# Side-chain recognition between a helical minibinder and MESH1

The target is the guanosine-3',5'-bis(diphosphate) 3'-pyrophosphohydrolase MESH1, and the binder is a 66-residue protein of three helices.

Target sequence: MSSDAALILEAANFAAEKHKQQRRKDPEKTPYINHPLGVARILSHEGGITDTAVLQAALLHDTVEDTNTTFEEIELHFGQDVRNIVEEVTDDKTLPKMERKRLQMEHAPHCSQKAKLVKLADKLYNLRDLKRCTPEGWSEQRVQEYFQWASEVVKGLRGTNSILEGKLDHMFMDQGIAV

Starting binder sequence: QSKEEEFREVAEMSREYLKRREELGFDEDDVEDMETYVNILEEYEKTGSEELFERLERFAKRIKGL

Predicted starting complex, target first:
Amino acid sequence: MSSDAALILEAANFAAEKHKQQRRKDPEKTPYINHPLGVARILSHEGGITDTAVLQAALLHDTVEDTNTTFEEIELHFGQDVRNIVEEVTDDKTLPKMERKRLQMEHAPHCSQKAKLVKLADKLYNLRDLKRCTPEGWSEQRVQEYFQWASEVVKGLRGTNSILEGKLDHMFMDQGIAV
Amino acid sequence: QSKEEEFREVAEMSREYLKRREELGFDEDDVEDMETYVNILEEYEKTGSEELFERLERFAKRIKGL
Repeated sequence: MSSDAALILEAANFAAEKHKQQRRKDPEKTPYINHPLGVARILSHEGGITDTAVLQAALLHDTVEDTNTTFEEIELHFGQDVRNIVEEVTDDKTLPKMERKRLQMEHAPHCSQKAKLVKLADKLYNLRDLKRCTPEGWSEQRVQEYFQWASEVVKGLRGTNSILEGKLDHMFMDQGIAV
Repeated sequence: QSKEEEFREVAEMSREYLKRREELGFDEDDVEDMETYVNILEEYEKTGSEELFERLERFAKRIKGL
């Protein structure tokens, strides 16, 4: 049996290896691993989440979507609970981007509470990152459209974590979006 | 033509599109999708993963429509 800290480090190490050649879209081309680490940190430090399966799923949440990682691989290394959360938060990249975004809005109210936590933290991280440093080639209009879309997804996640929801609402209102 | 031959042809097409991305006007999302496809094929060829086969089958269809 591994300690909670060891379990978190195993997920972080796995994610770091899978994402090692991947970069964020910001002008600085920040190493991608900063995103899953930041999402997990939001959950623990801001959301008060101590559930190791939720924290591991946050660390792993983009591995299947963005790399050649499979759900079977996740289950083998981290168990079914983690695999199920990761599966709920993974988009099907074989679909066009607009369809993926529509499905996020449609599926948000119906996913598990653990998946909703990961999704809330993911949106908060991305909105903060967008405000910190606009991605290369993004217009102000594209930024606003991202915020609008994120607000629709978050509507389906309500009732999950009042602290994270409040932080998201503050960001939406700062961007001129009614909450 | 076998599915594996189809997957490799789509990968070759994707590599050519990536070389000419600015000339052909592909946006960043299309570039990411083509790069992901190539990486998935390389892993499938090592492992024979059924999960990766299914992803390649759907993904190849989408890329051919670009």

The site on the target consists largely of loops. One stretch, from Val64 to Glu72, is acidic and rich in threonine. A second, from Asp92 to Arg100, places basic side chains around Thr94, Leu95 and Pro96. Lys25, Glu136, Trp138 and Arg142 complete the surface.

Every structure and binding outcome described here is computed rather than measured. Each mutant is compared with the reference, the best design up to that point. The first reference is the starting binder, which cannot be placed on the target with confidence.

## 1. E51D

Binder Glu51, in helix 3, has no assignable partners in the starting design. Aspartate keeps its charge on a side chain shorter by one methylene group. The calculations indicate that E51D disfavors complex formation. The mutant also lacks a reliable placement, so the loss cannot be traced to a contact.

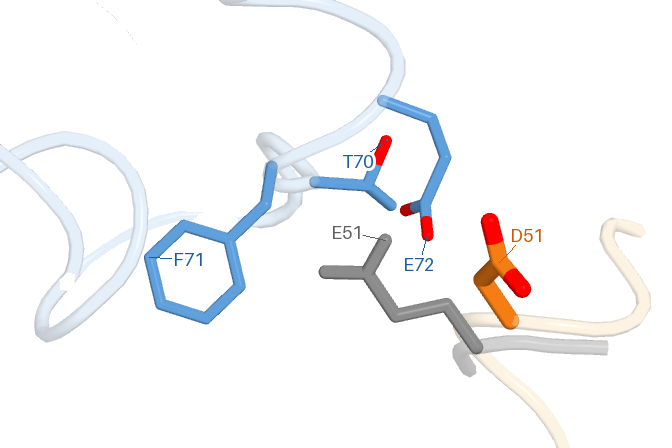
E51D beside target Thr70, Phe71 and Glu72, with the old side chain gray, the new one orange and target residues blue. In every panel, a dashed line is a polar contact in that particular model; some don't hold up in repeat predictions, and the text doesn't count them.

## 2. D33E

The converse substitution lengthens binder Asp33, a helix 2 residue whose contacts are likewise undefined. Predicted affinity decreases relative to the reference. No dependable complex emerges, but since the charge is unchanged, the added length or flexibility may be responsible.

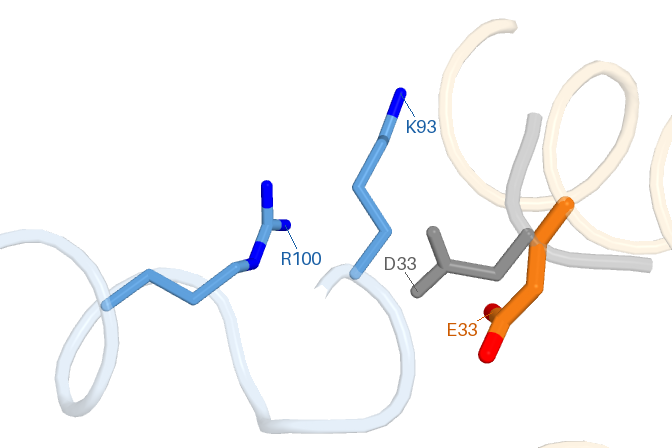
D33E with target Lys93 and Arg100.

## 3. R62D

This substitution reverses the charge of binder Arg62, in helix 3, which has no established partner in the reference. The computed outcome is flat for binding. With both complexes uncertain, this says little about what the arginine contributes to a formed interface.

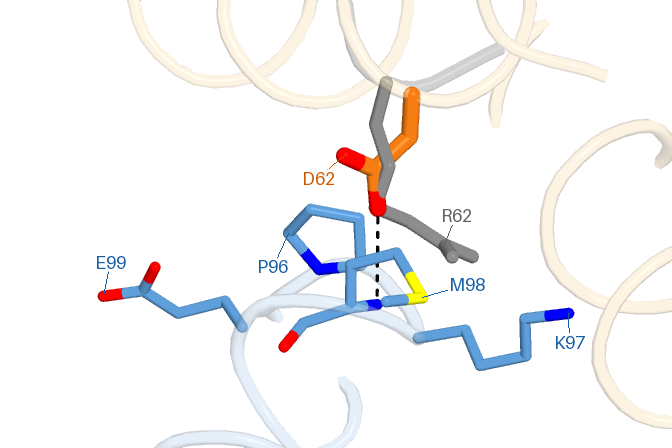
R62D near target Pro96, Lys97, Met98 and Glu99, with the old binder laid onto the new pose.

## 4. D29L

Binder Asp29, in helix 2 and without defined contacts, gives way to hydrophobic leucine. In the calculations, D29L is neutral toward complex formation. Exchanging the carboxylate for hydrocarbon leaves the binder's position unresolved.

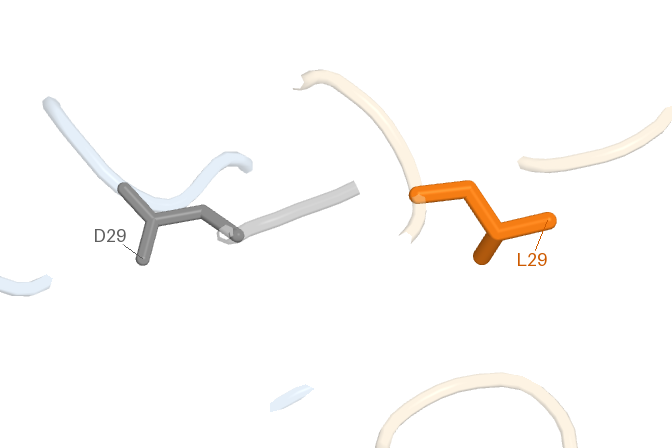
D29L, with the old binder laid onto the new pose and no target residue close enough to draw.

## 5. E51N

Asparagine both shortens and neutralizes binder Glu51, whose partners in the reference are unknown. Modelled affinity decreases, again without a trustworthy complex. Since aspartate also fares worse, the reach of glutamate or its greater helix propensity may matter here.

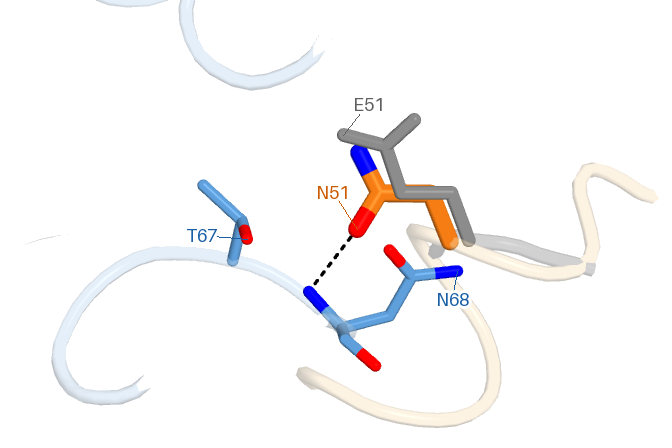
E51N near target Thr67 and Asn68, with the old binder superimposed on the new pose.

## 6. D29P

Proline replaces binder Asp29, still without assigned partners, removing a charge and constraining the backbone. Against the reference, the computed result is about even, and the docking remains uncertain. Proline is often tolerated in the first turn of a helix, which may account for its small effect near the start of helix 2.

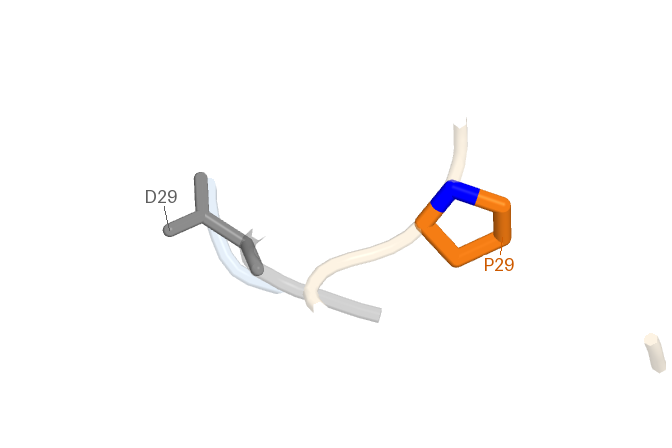
D29P, with the old binder laid onto the new pose and no target residue within drawing distance.

## 7. I40R

Binder Ile40 is a branched hydrophobic residue of helix 2 whose target neighbors cannot be specified. Arginine puts a long, charged chain in its place. The calculations indicate that I40R disfavors association. Either size or charge could be at fault, and there is no reliable geometry to distinguish them.

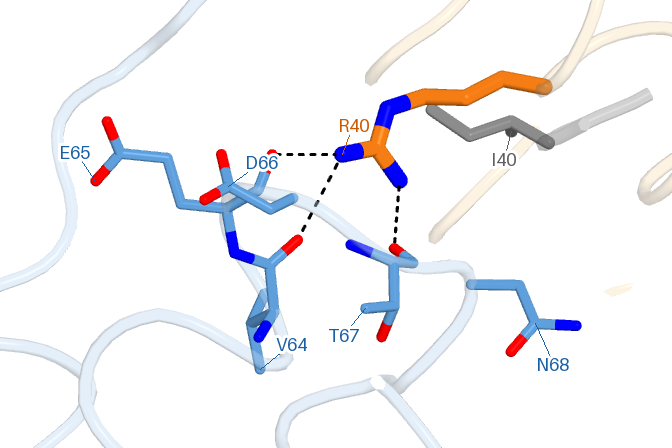
I40R with target Val64, Glu65, Asp66, Thr67 and Asn68.

## 8. R55Y

Binder Arg55, in helix 3 and also without defined partners, trades its flexible chain and guanidinium group for the ring of tyrosine. Predicted affinity decreases. The mutant has no settled position on the target, so contacts offer no explanation. The starting binder remains the reference.

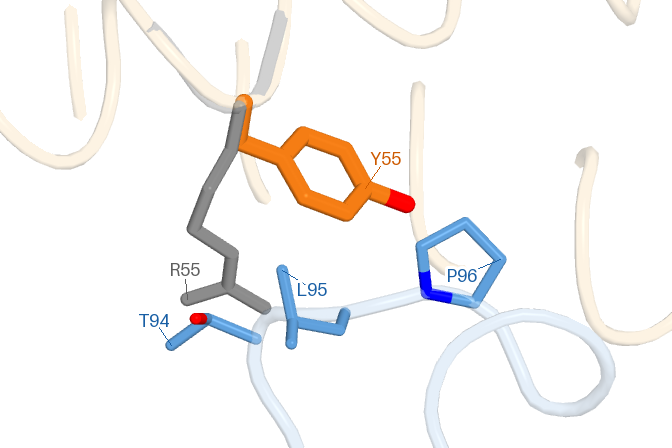
R55Y near target Thr94, Leu95 and Pro96, with the old binder overlaid on the new pose.

## 9. E43G

Glycine removes the entire side chain of binder Glu43, a helix 2 residue with undetermined contacts. The computed outcome is strongly positive for binding, and this mutant becomes the reference.

The binder now takes a defined position, with Gly43 just grazing target Asn68. Glycine offers almost no contact and usually destabilizes a helix, so the gain probably comes from removing an obstacle. Glutamate may crowd the loop around Asn68, or be repelled by the acidic stretch to which that loop belongs.

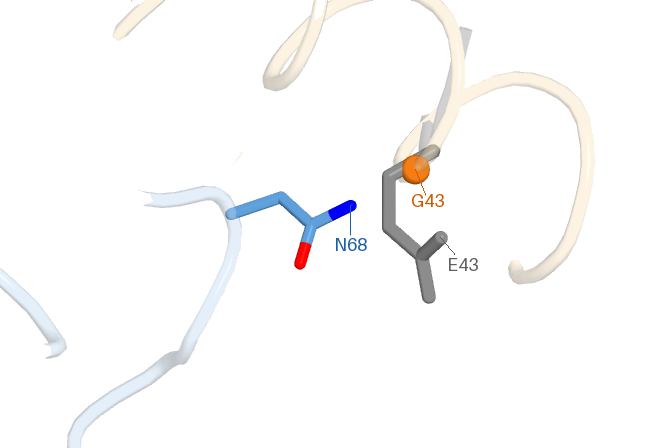
E43G with target Asn68.

## 10. D29Q

In the new reference, binder Asp29 forms salt bridges with target Lys25, Lys97 and Arg142. Glutamine is polar but uncharged. The calculations find D29Q neutral toward complex formation, and it is not retained.

Gln29 has no persistent partner, and the binder sits differently on the target. The altered arrangement may compensate for the lost ion pairs, or those pairs may be worth little, as is common where water competes for charged groups.

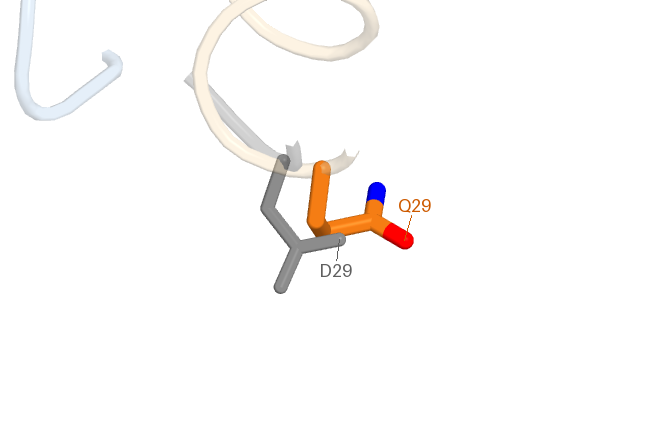
D29Q, with the old binder laid onto the new pose and no target residue near enough to show.

## 11. R55W

Binder Arg55 hydrogen-bonds to the backbone of target Val64, Thr67 and Thr69 and rests against Val64. The substitution introduces the bulky indole of tryptophan. Predicted affinity decreases sharply.

The mutant can no longer be placed reliably. A guanidinium group can donate hydrogen bonds to several backbone carbonyls at once, and a rigid indole is unlikely to reproduce that arrangement.

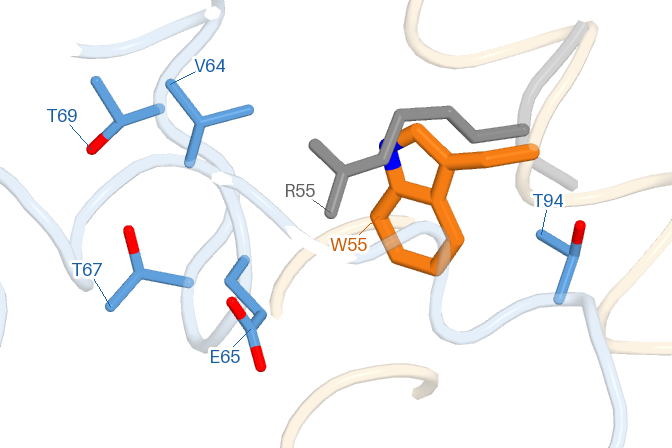
R55W laid onto the earlier design's pose, with target Val64, Glu65, Thr67, Thr69 and Thr94.

## 12. F59L

Binder Phe59, in helix 3, lies against target Thr94. Leucine preserves hydrophobic character but lacks the ring. The computed outcome is strongly negative for binding.

Leu59 makes only glancing contact with target Lys93 and Thr94. Elsewhere, binder Glu28 gains a salt bridge to target Arg142, and binder Glu32 no longer lies near the like charge of target Asp66. These apparently helpful changes do not offset the loss, which suggests that the broad aromatic surface is important.

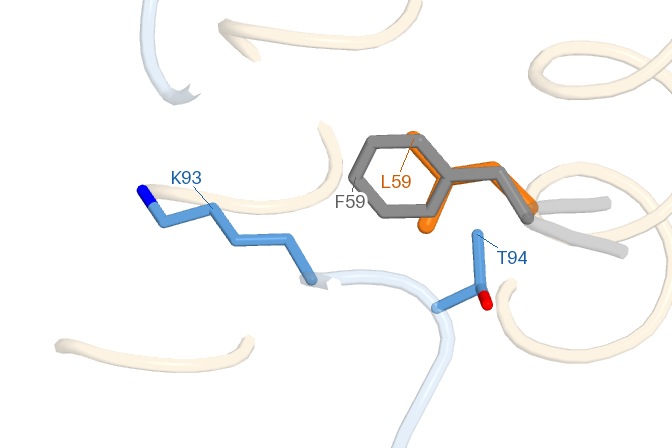
F59L with target Lys93 and Thr94.

## 13. R55T

Small, polar threonine replaces binder Arg55, the hydrogen-bond donor to the backbone of target Val64, Thr67 and Thr69. The calculations indicate that R55T greatly disfavors complex formation.

The defined binding mode again disappears, probably because threonine is too short to reach the loop. With both large and small replacements faring poorly, the position appears to need arginine's combination of length, charge and donor groups.

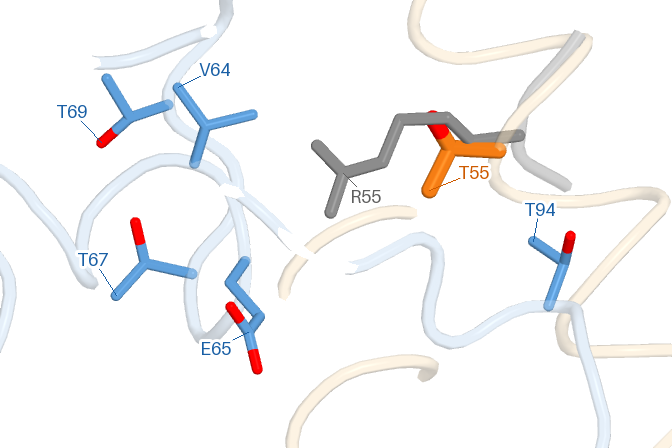
R55T laid onto the earlier design's pose, with target Val64, Glu65, Thr67, Thr69 and Thr94.

## 14. T36K

Binder Thr36, in helix 2, sits against target Asp66, and lysine brings a positive charge to this acidic neighbor. Modelled affinity decreases relative to the reference.

Lys36 keeps the packing, forms a salt bridge with Asp66 and hydrogen-bonds to the backbone of target Glu65. However, it also approaches the positive charge of target Lys93. Binder Asp29 loses its bridge to target Arg142, and binder Arg62 its packing against target Leu95. Repulsion and these wider losses plausibly outweigh the new ion pair.

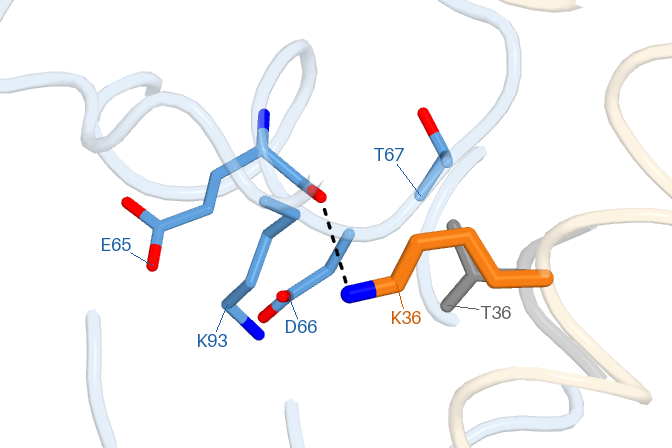
T36K with target Glu65, Asp66, Thr67 and Lys93.

## 15. I40V

Binder Ile40 lightly brushes target Thr67 and Asn68. Valine retains its branching with one carbon fewer. The computed outcome is positive for binding, and the reference becomes E43G+I40V.

Val40 makes the same light contacts, and the differences appear elsewhere. Binder Asp33 gains a salt bridge to target Arg100, and binder Glu51 a hydrogen bond to the backbone of target Glu72. Binder Arg55 exchanges a backbone partner, target Thr69, for Glu65. The smaller residue may let the helices settle better against the loop, consistent with the poor result for arginine here.

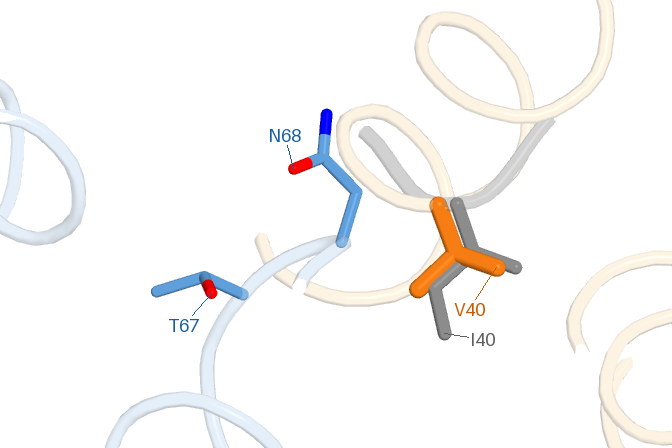
I40V with target Thr67 and Asn68.

## 16. R21P

Binder Arg21, in helix 1, makes no lasting contact with the target. Its replacement by proline is calculated to be neutral toward complex formation, and the reference is unchanged.

Pro21 is equally unengaged. Binder Glu28 gains a salt bridge to target Arg142, while binder Arg55 loses its bond to the backbone of target Glu65. The tolerance probably reflects a position outside the working interface, although proline remains a risk to a helix.

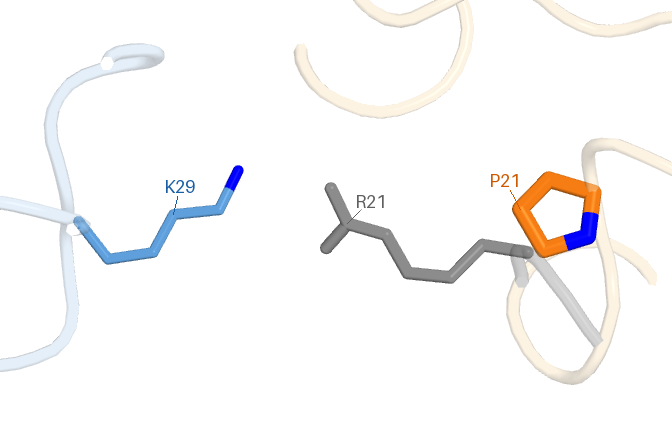
R21P with target Lys29.

## 17. D33V

Binder Asp33 forms salt bridges with target Lys93 and Arg100. Valine is similarly compact but nonpolar. Predicted affinity increases, and D33V joins the reference.

Val33 only skims Lys93, but the neighboring ion pairs reorganize. Binder Asp29 takes up target Arg100 and releases Lys25 and Arg142, while binder Glu28 pairs with Arg142. Binder Arg62 loses its packing against target Leu95. A short, neutral residue may spare the cost of desolvating a carboxylate while nearby acids satisfy the target's charges. The earlier loss with the longer, charged glutamate is compatible with this reading.

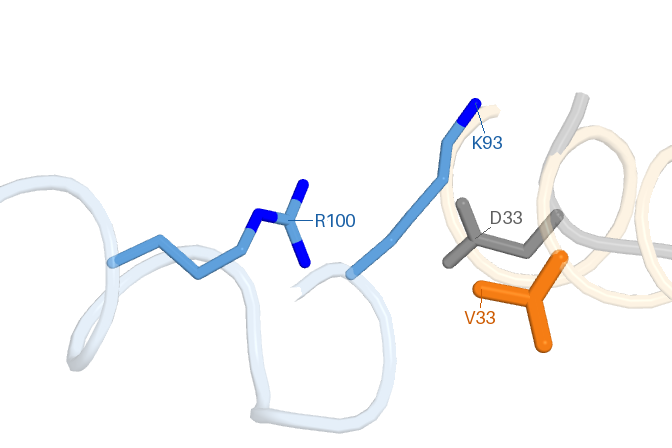
D33V with target Lys93 and Arg100.

## 18. V40I

Binder Val40, in marginal contact with target Thr67 and Asn68, returns to isoleucine, now in the presence of Val33. The computed outcome is negative for binding, so valine stays.

Ile40 touches the same residues just as lightly. However, binder Glu28 loses its bridge to target Lys25, and binder Thr36 and Arg62 lose their packing against target Asp66 and Thr94, respectively. Extra bulk here again seems to affect how the whole binder is seated.

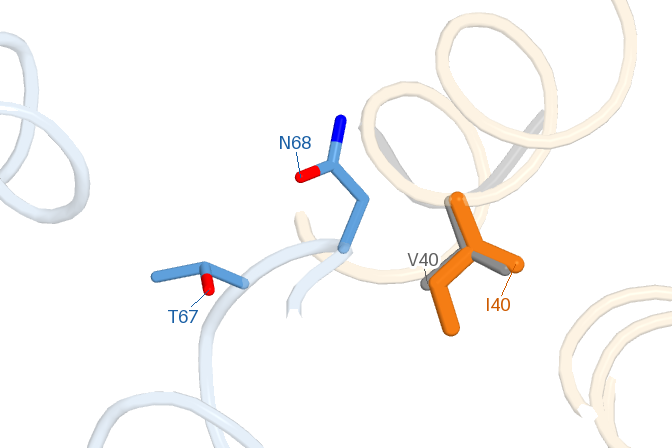
V40I with target Thr67 and Asn68.

## What the target asks of a binder

The best design of the series is D33V+I40V+E43G. It has a confidently modelled interface and is predicted to bind far better than the starting binder.

Final binder sequence: QSKEEEFREVAEMSREYLKRREELGFDEDDVEVMETYVNVLEGYEKTGSEELFERLERFAKRIKGL

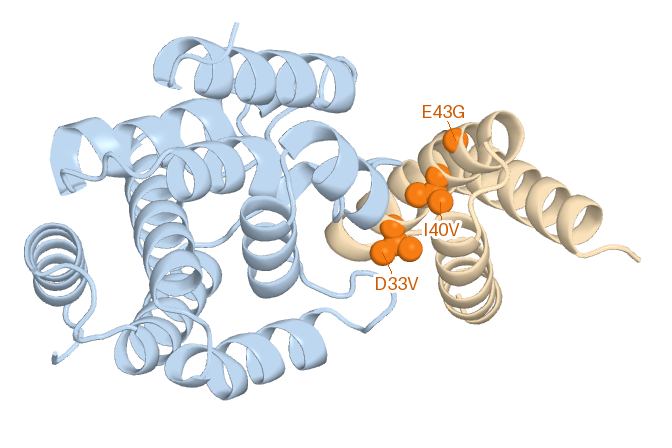
The final complex, with the target pale blue, the binder pale orange and the side chains that differ from the start as orange spheres.

The predictions favor two anchors on binder helix 3. Arg55 donates hydrogen bonds to the backbone of target Val64 and Thr67, and Phe59 presents an aromatic surface to target Lys93 and Thr94. Binder Glu51, which lies against target Thr70 and Phe71, is preferred to shorter residues, although that comparison comes from uncertain complexes. Binder Leu52, Arg58 and Arg62 add contacts whose individual worth is not established.

Along binder helix 2, the predictions favor small, uncharged residues: glycine at 43, valine at 40 and 33, and threonine at 36, between target Asp66 and Lys93. Binder Asn39, which is never varied, hydrogen-bonds to target Asn68. At the start of this helix, Glu28, Asp29 and Glu32 form an acidic cluster facing target Lys25, Arg100 and Arg142, though Asp29 appears replaceable in the backgrounds examined.

The predictions disfavor replacing Arg55, shrinking Phe59 to leucine, adding bulk at 40, keeping glutamate at 43 or placing lysine at 36 beside target Lys93. On this surface, expected affinity seems to depend more on preserving the anchors and leaving room for the target's loops than on adding salt bridges.